Side-chain changes in a minibinder against an SCP2 domain-containing protein

The target was an SCP2 domain-containing protein from Sulfurihydrogenibium.

Target sequence: MIDQEIKHLEELVEKINNEHKHKLNNVSEPIFLTVVLSNDSKVDVEINKHGVKILKHLEQKEFEIKNHVTISYKQLKKSLENKANIIRYLMSGKVRVKGNLKYILDVLSEL

Starting binder, the first template: SEEELLEAIEEEAKPIIESYKKQYKKNPEDENVKEFIEDLKEKIAEYKELGEYKLAEKVQKVLDYILSD

The two are predicted to dock like this:
Amino acid sequence: MIDQEIKHLEELVEKINNEHKHKLNNVSEPIFLTVVLSNDSKVDVEINKHGVKILKHLEQKEFEIKNHVTISYKQLKKSLENKANIIRYLMSGKVRVKGNLKYILDVLSEL
Amino acid sequence: SEEELLEAIEEEAKPIIESYKKQYKKNPEDENVKEFIEDLKEKIAEYKELGEYKLAEKVQKVLDYILSD
Repeated sequence: MIDQEIKHLEELVEKINNEHKHKLNNVSEPIFLTVVLSNDSKVDVEINKHGVKILKHLEQKEFEIKNHVTISYKQLKKSLENKANIIRYLMSGKVRVKGNLKYILDVLSEL
Repeated sequence: SEEELLEAIEEEAKPIIESYKKQYKKNPEDENVKEFIEDLKEKIAEYKELGEYKLAEKVQKVLDYILSD
């Protein structure tokens, strides 16, 4: 179960880097995504102008992270199927955002 | 503040809110629209429980808009 979720995240990151990396050229500041897995463990992902990568551990201290999104794995899957779900979850508080909302949404909509 | 965040979310969400309103008109039983309506109702109830009546009213206006003609 958790291994499948992690494997799916790894495959997603690879797909984004192969197919959408060129859309990240305009990313001026990194965006950090925390994916909460079904057992409540967390996988941290960095999005920057060079691509998307899963972090072994979050190296930046919390006060240094300017753009951060927290989302469950289940909601991430639904958002990939329909990008309108990101807005739905933001309005209901199921996705949390720290930082520049418009910038974050502009970047995520390209992926 | 949470009010400022909600206002920013609502501004970015305008095209999607219009899409949900159109979907509701075509099919009130559409599963995606029903899920969104329930999520909004849950958030309204949460804000009311916390005493955040202005925030609850803002979310209620979005819900009312989607359900309106």

All structures and all shifts in binding described here were computed predictions, and none was checked by experiment.

1. The first candidate carried K43Y, in binder helix 2, where the lysine had rested against target S92. Predicted binding was greatly reduced. The variant could not be placed reliably on the target, so its contacts were unknown. A rigid aromatic ring may have been a poor substitute for a flexible, charged chain.

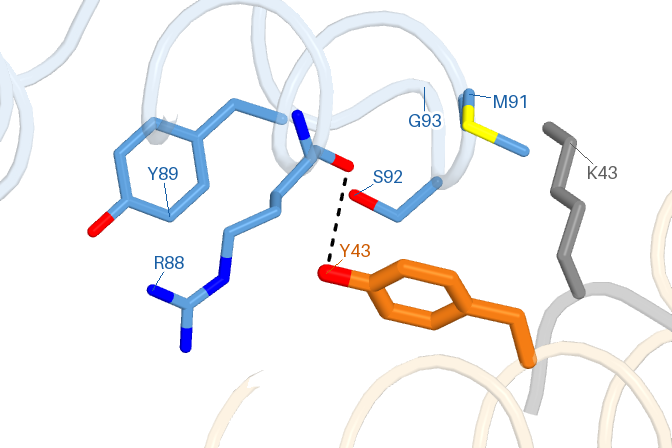
Binder change K43Y near target R88, Y89, M91, S92 and G93, with the old side chain in gray, the new one in orange and target residues in blue. Dashes in these pictures mark polar contacts in a single prediction; the text goes by what most predictions agree on, which may be fewer bonds.

2. F36M replaced a helix 2 phenylalanine that lay against target R88 and M91. Computed binding stayed about the same. The methionine kept R88 but lost M91, while binder Y20 gained hydrogen bonds to target N85 and contact with R88, and binder E12 and D39 lost some packing. The gains may have offset the losses.

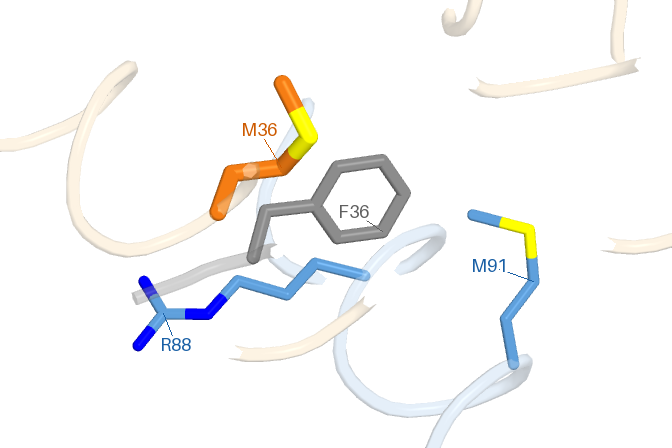
Binder change F36M beside target R88 and M91.

3. In helix 3, K58I altered a lysine with no consistent target contact. This candidate came out behind in the prediction, with no dependable bound structure. Contacts did not explain the result, though trading a charge for a greasy, beta-branched side chain might have unsettled the binder itself.

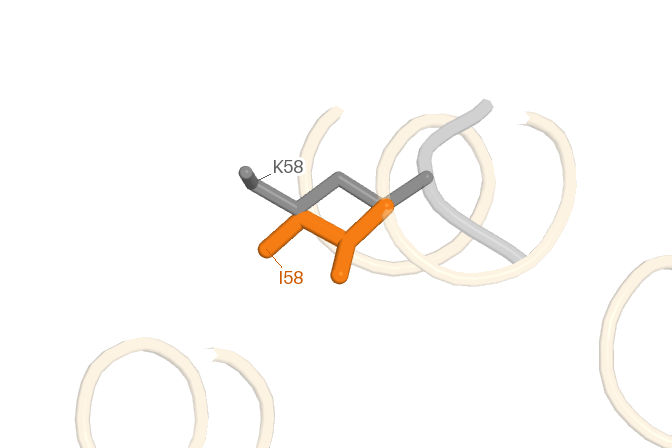
Binder change K58I, with no target residue near enough to be drawn.

4. V62L lengthened a helix 3 valine that touched target M91. Computed binding went down, and the binder's placement became uncertain. Both side chains are hydrophobic, so the likely difficulty was leucine's size or shape in the space near M91.

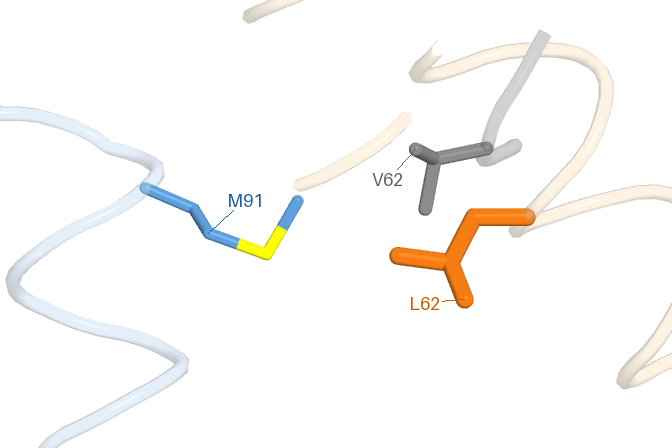
Binder change V62L beside target M91.

5. I16V shortened a helix 1 isoleucine that sat against target A84 and I87. Predicted binding was essentially unchanged. Valine held both partners, suggesting that the extra methyl group was dispensable. Elsewhere, binder I17 gained target M91, while binder E12 lost its packing and binder D39 lost its salt bridge to target K94.

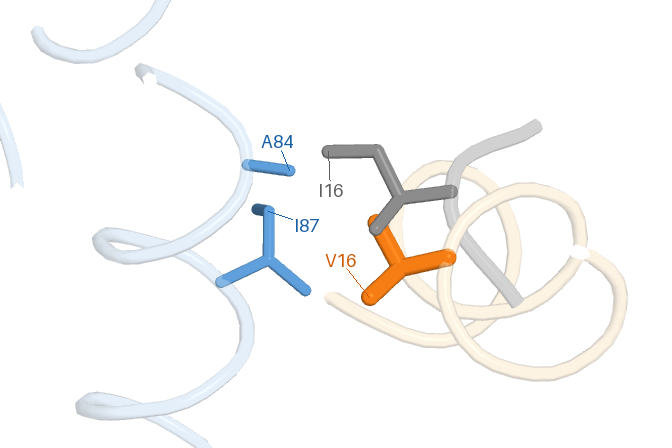
Binder change I16V beside target A84 and I87.

6. E35K reversed the charge of a helix 2 glutamate that formed a salt bridge with target R88. The change was predicted to diminish binding sharply, and no reliable complex emerged. A lysine facing this basic part of the target probably replaced attraction with repulsion.

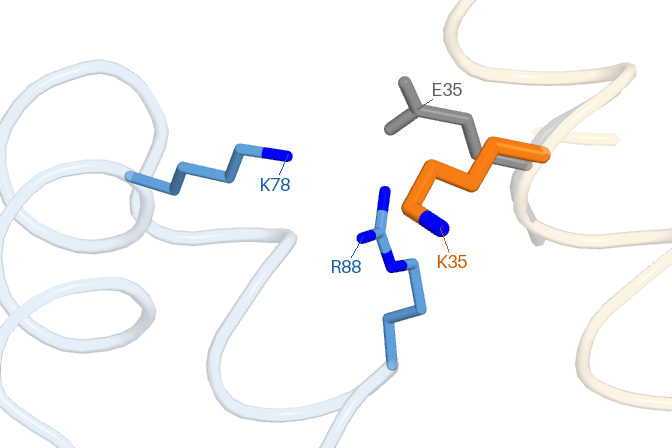
Binder change E35K, overlaid on the template's pose, near target K78 and R88.

7. D39L replaced a helix 2 aspartate that formed salt bridges with target R88 and K94 and touched S92. Computed binding fell steeply. The bound arrangement was unresolved, but leucine cannot form either salt bridge, and it plausibly left the target's positive charges less well compensated.

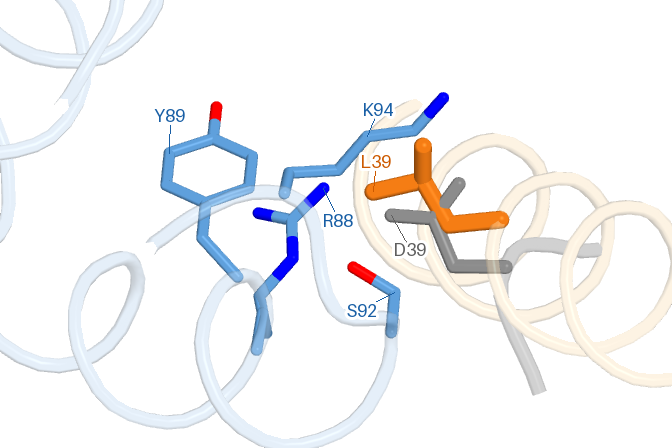
Binder change D39L among target R88, Y89, S92 and K94.

8. E12N put a shorter, neutral residue in place of a helix 1 glutamate lying along target K102 and L105. The candidate finished roughly level with the template in the prediction. Asparagine kept only K102, and binder Y20 gained a hydrogen bond to the backbone of target A84. Negative charge at binder position 12 appeared not to be essential.

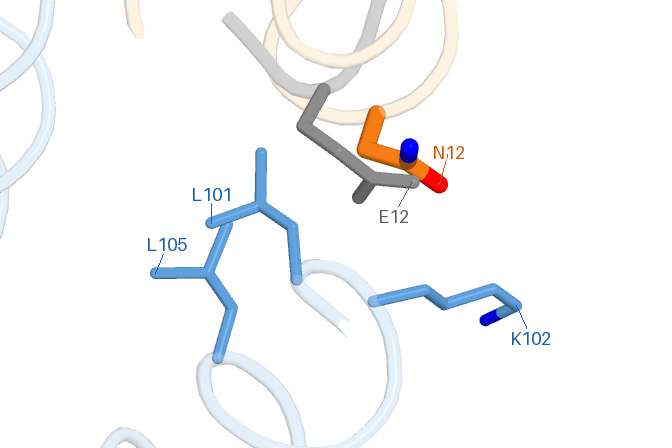
Binder change E12N near target L101, K102 and L105.

9. A13G removed the methyl group of a helix 1 alanine that pressed on target I87. Predicted binding was greatly improved, and this candidate became the template. Glycine only grazed I87, so the contacts offered no clear explanation. Glycine usually costs helix stability, but here the missing methyl may have let the helix settle more comfortably against the target.

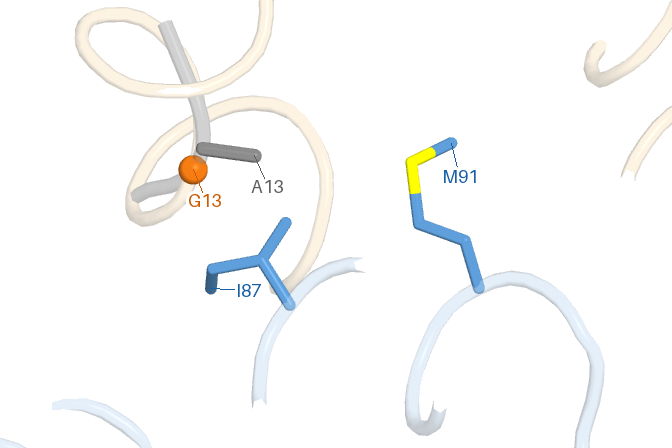
Binder change A13G beside target I87 and M91.

10. On the A13G template, I17M exchanged a helix 1 isoleucine that contacted target M91. The candidate came out far behind in the prediction and had no trustworthy docked position. Hydrophobicity alone seemed insufficient here, perhaps because compact, branched isoleucine fitted in a way that flexible methionine could not.

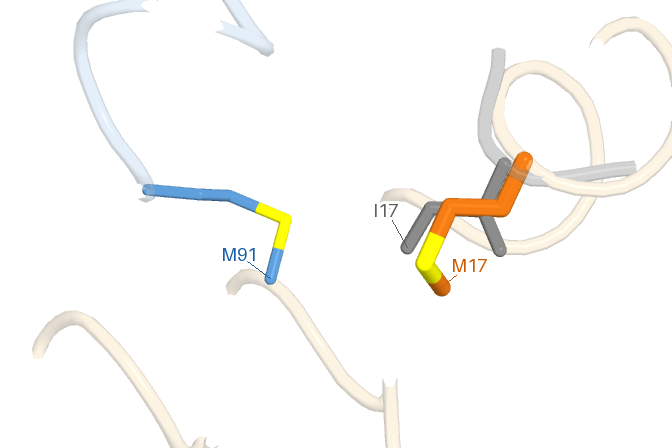
Binder change I17M, overlaid on the template's pose, beside target M91.

11. K43T placed threonine at the helix 2 site where lysine met target S92. Computed binding dropped heavily, leaving the binder's orientation in doubt. Since a small residue fared poorly as tyrosine had, bulk was unlikely to be the whole explanation; lysine's reach or charge probably mattered.

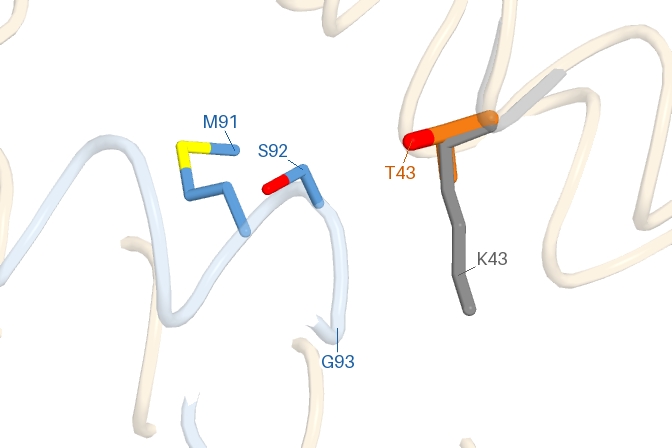
Binder change K43T, overlaid on the template's pose, near target M91, S92 and G93.

12. L40W enlarged a helix 2 leucine that leaned on target M91. Predicted binding was strongly reduced, and the complex could not be modelled with confidence. Several binder side chains already converged on M91, so there may have been too little room for an indole ring.

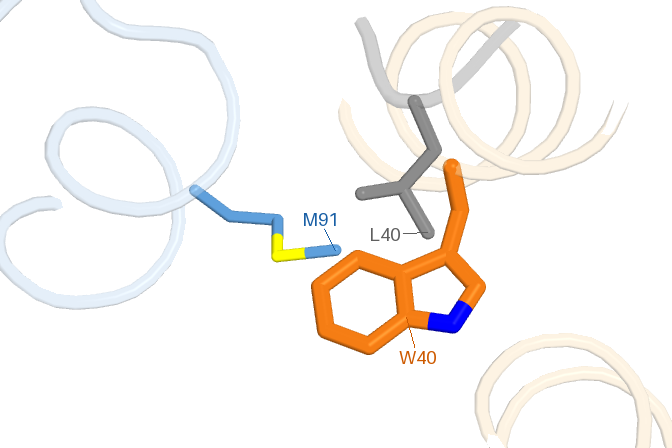
Binder change L40W beside target M91.

13. K43W substituted tryptophan for the helix 2 lysine next to target S92. This change was predicted to diminish binding severely, with no well-defined bound structure. Tyrosine, threonine and tryptophan all lack lysine's flexible chain and positive charge, and the results could not separate those two properties.

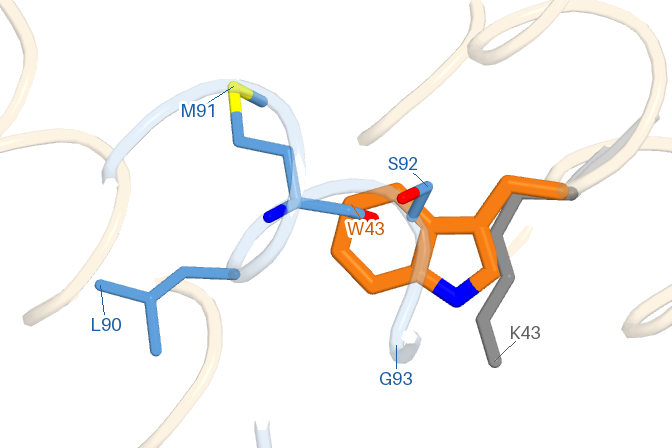
Binder change K43W, overlaid on the template's pose, near target L90, M91, S92 and G93.

14. A8F added a ring to a helix 1 alanine that only brushed target L101. Computed binding went down by a wide margin. Yet the phenylalanine reached target L101, K102 and L105, and binder L5 gained target L90. Binder I9 lost L101, however, and binder E12 traded its packing against K102 and L105 for a salt bridge to K102. The ring may have displaced neighbours that fitted this patch better.

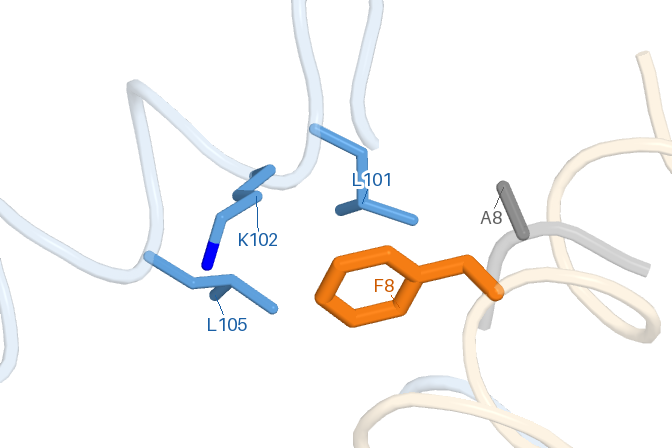
Binder change A8F near target L101, K102 and L105.

15. F36G removed the helix 2 side chain that lay across target R88 and M91. Predicted binding was reduced. Glycine scarcely reached R88, and binder E35 and D39 lost packing, although binder I17 gained target I87 and binder Q23 and N32 formed hydrogen bonds to target N82 and N85, respectively. Given that methionine had been tolerated, the position seemed to need hydrophobic bulk more than aromaticity.

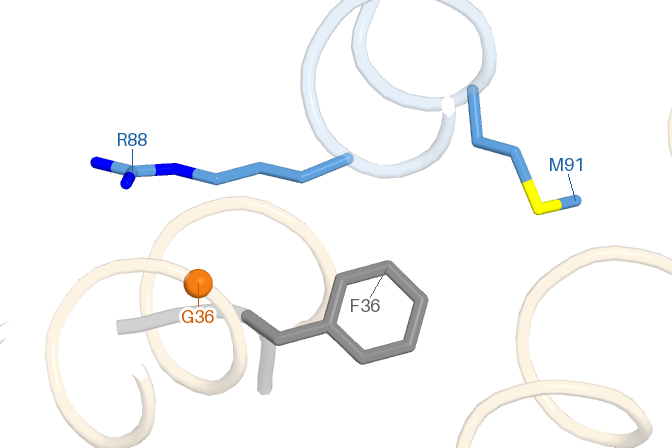
Binder change F36G beside target R88 and M91.

16. E12Y introduced tyrosine where the helix 1 glutamate touched target K102 and L105. Computed binding hardly moved, and the template was retained. Tyrosine preserved both contacts and added a hydrogen bond to target D106. Such a bond may bring little net benefit when water can satisfy the same groups.

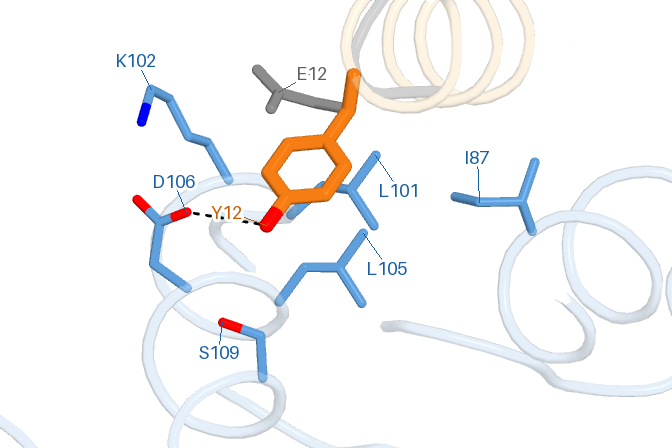
Binder change E12Y near target residues including L101, K102, L105 and D106.

17. A8E placed glutamate at the helix 1 alanine in marginal contact with target L101. The candidate came out ahead in the prediction, making A8E+A13G the template. Glutamate now lay against L101, while binder D39 lost contact with target S92. Unlike phenylalanine, its slim chain apparently added packing without displacing its neighbours. Its charge may also have suited nearby target K102, although no salt bridge to it appeared.

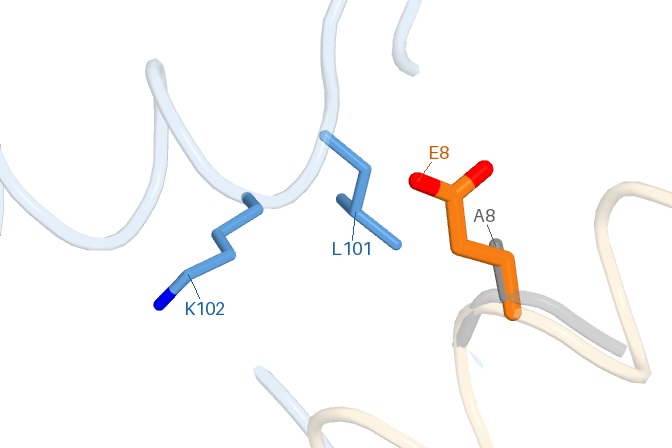
Binder change A8E beside target L101 and K102.

18. Y20D replaced a helix 1 tyrosine that rested on target A84. Computed binding went up, and the template became A8E+A13G+Y20D. The aspartate formed a salt bridge with target R88, while binder E35 switched from R88 to target K78. Binder L5 gained target V97, and binder I9 gained target M91 as binder E10 lost it. Giving each of the two basic target residues its own acidic partner was a plausible source of the benefit.

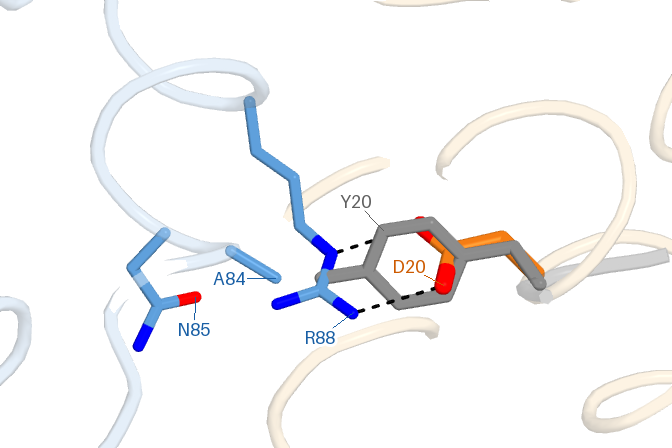
Binder change Y20D near target A84, N85 and R88.

19. E10I exchanged a helix 1 glutamate that only skimmed target M91. The change was predicted to boost binding and was kept. Isoleucine made similarly faint contact, and binder L40 lost its packing against M91, so the contacts did not account for the improvement.

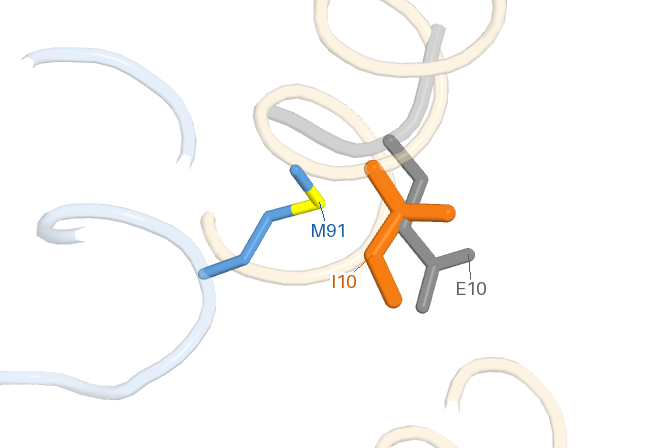
Binder change E10I beside target M91.

The best design overall was A8E+E10I+A13G+Y20D. Its predicted binding was greatly improved over the starting binder, and its interface was modelled with confidence.

Final sequence: SEEELLEEIIEEGKPIIESDKKQYKKNPEDENVKEFIEDLKEKIAEYKELGEYKLAEKVQKVLDYILSD

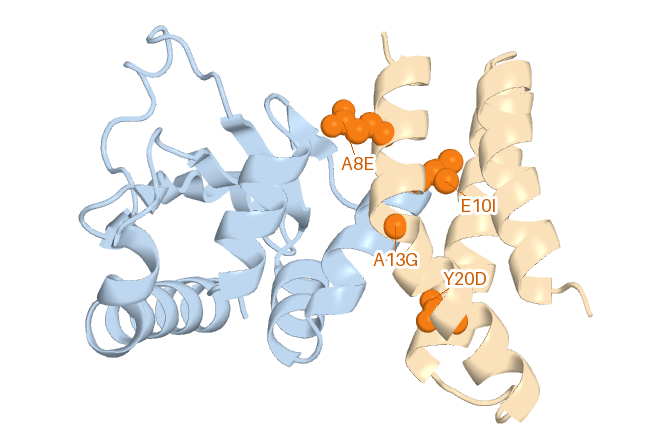
The whole final complex, with the target in pale blue, the binder in pale orange and the side chains that differ from the start as orange spheres.

Taken together, the predictions favored a closely fitted hydrophobic centre. On binder helix 1, I9 covered target L90, M91 and L101, I16 covered target A84, I87 and R88, and I17 met target M91, with binder L5 reaching target V97. From helix 2, binder F36 lay against target R88 and M91, and binder L40 against target S92. Valine was tolerated at binder position 16 and methionine at 36. Glycine was preferred to alanine at 13, and isoleucine to glutamate at 10, for reasons the contacts left open.

Around that centre, the predictions favored acidic binder residues facing the target's basic ones: D20 with target R88, E35 with target K78, and D39 and E42 by target K94. They also favored lysine at binder position 43, against target S92 and G93, and glutamate at position 8, against target L101. Binder position 12 accepted glutamate, asparagine or tyrosine about equally.

The binder changes to avoid, by these predictions, were large rings at 8 or 40, methionine at 17, leucine at 62, isoleucine at 58, removal of the side chain at 36, and replacement of the charged residues at 35, 39 or 43. Near target M91 and L101, the predictions rewarded fit more than added bulk.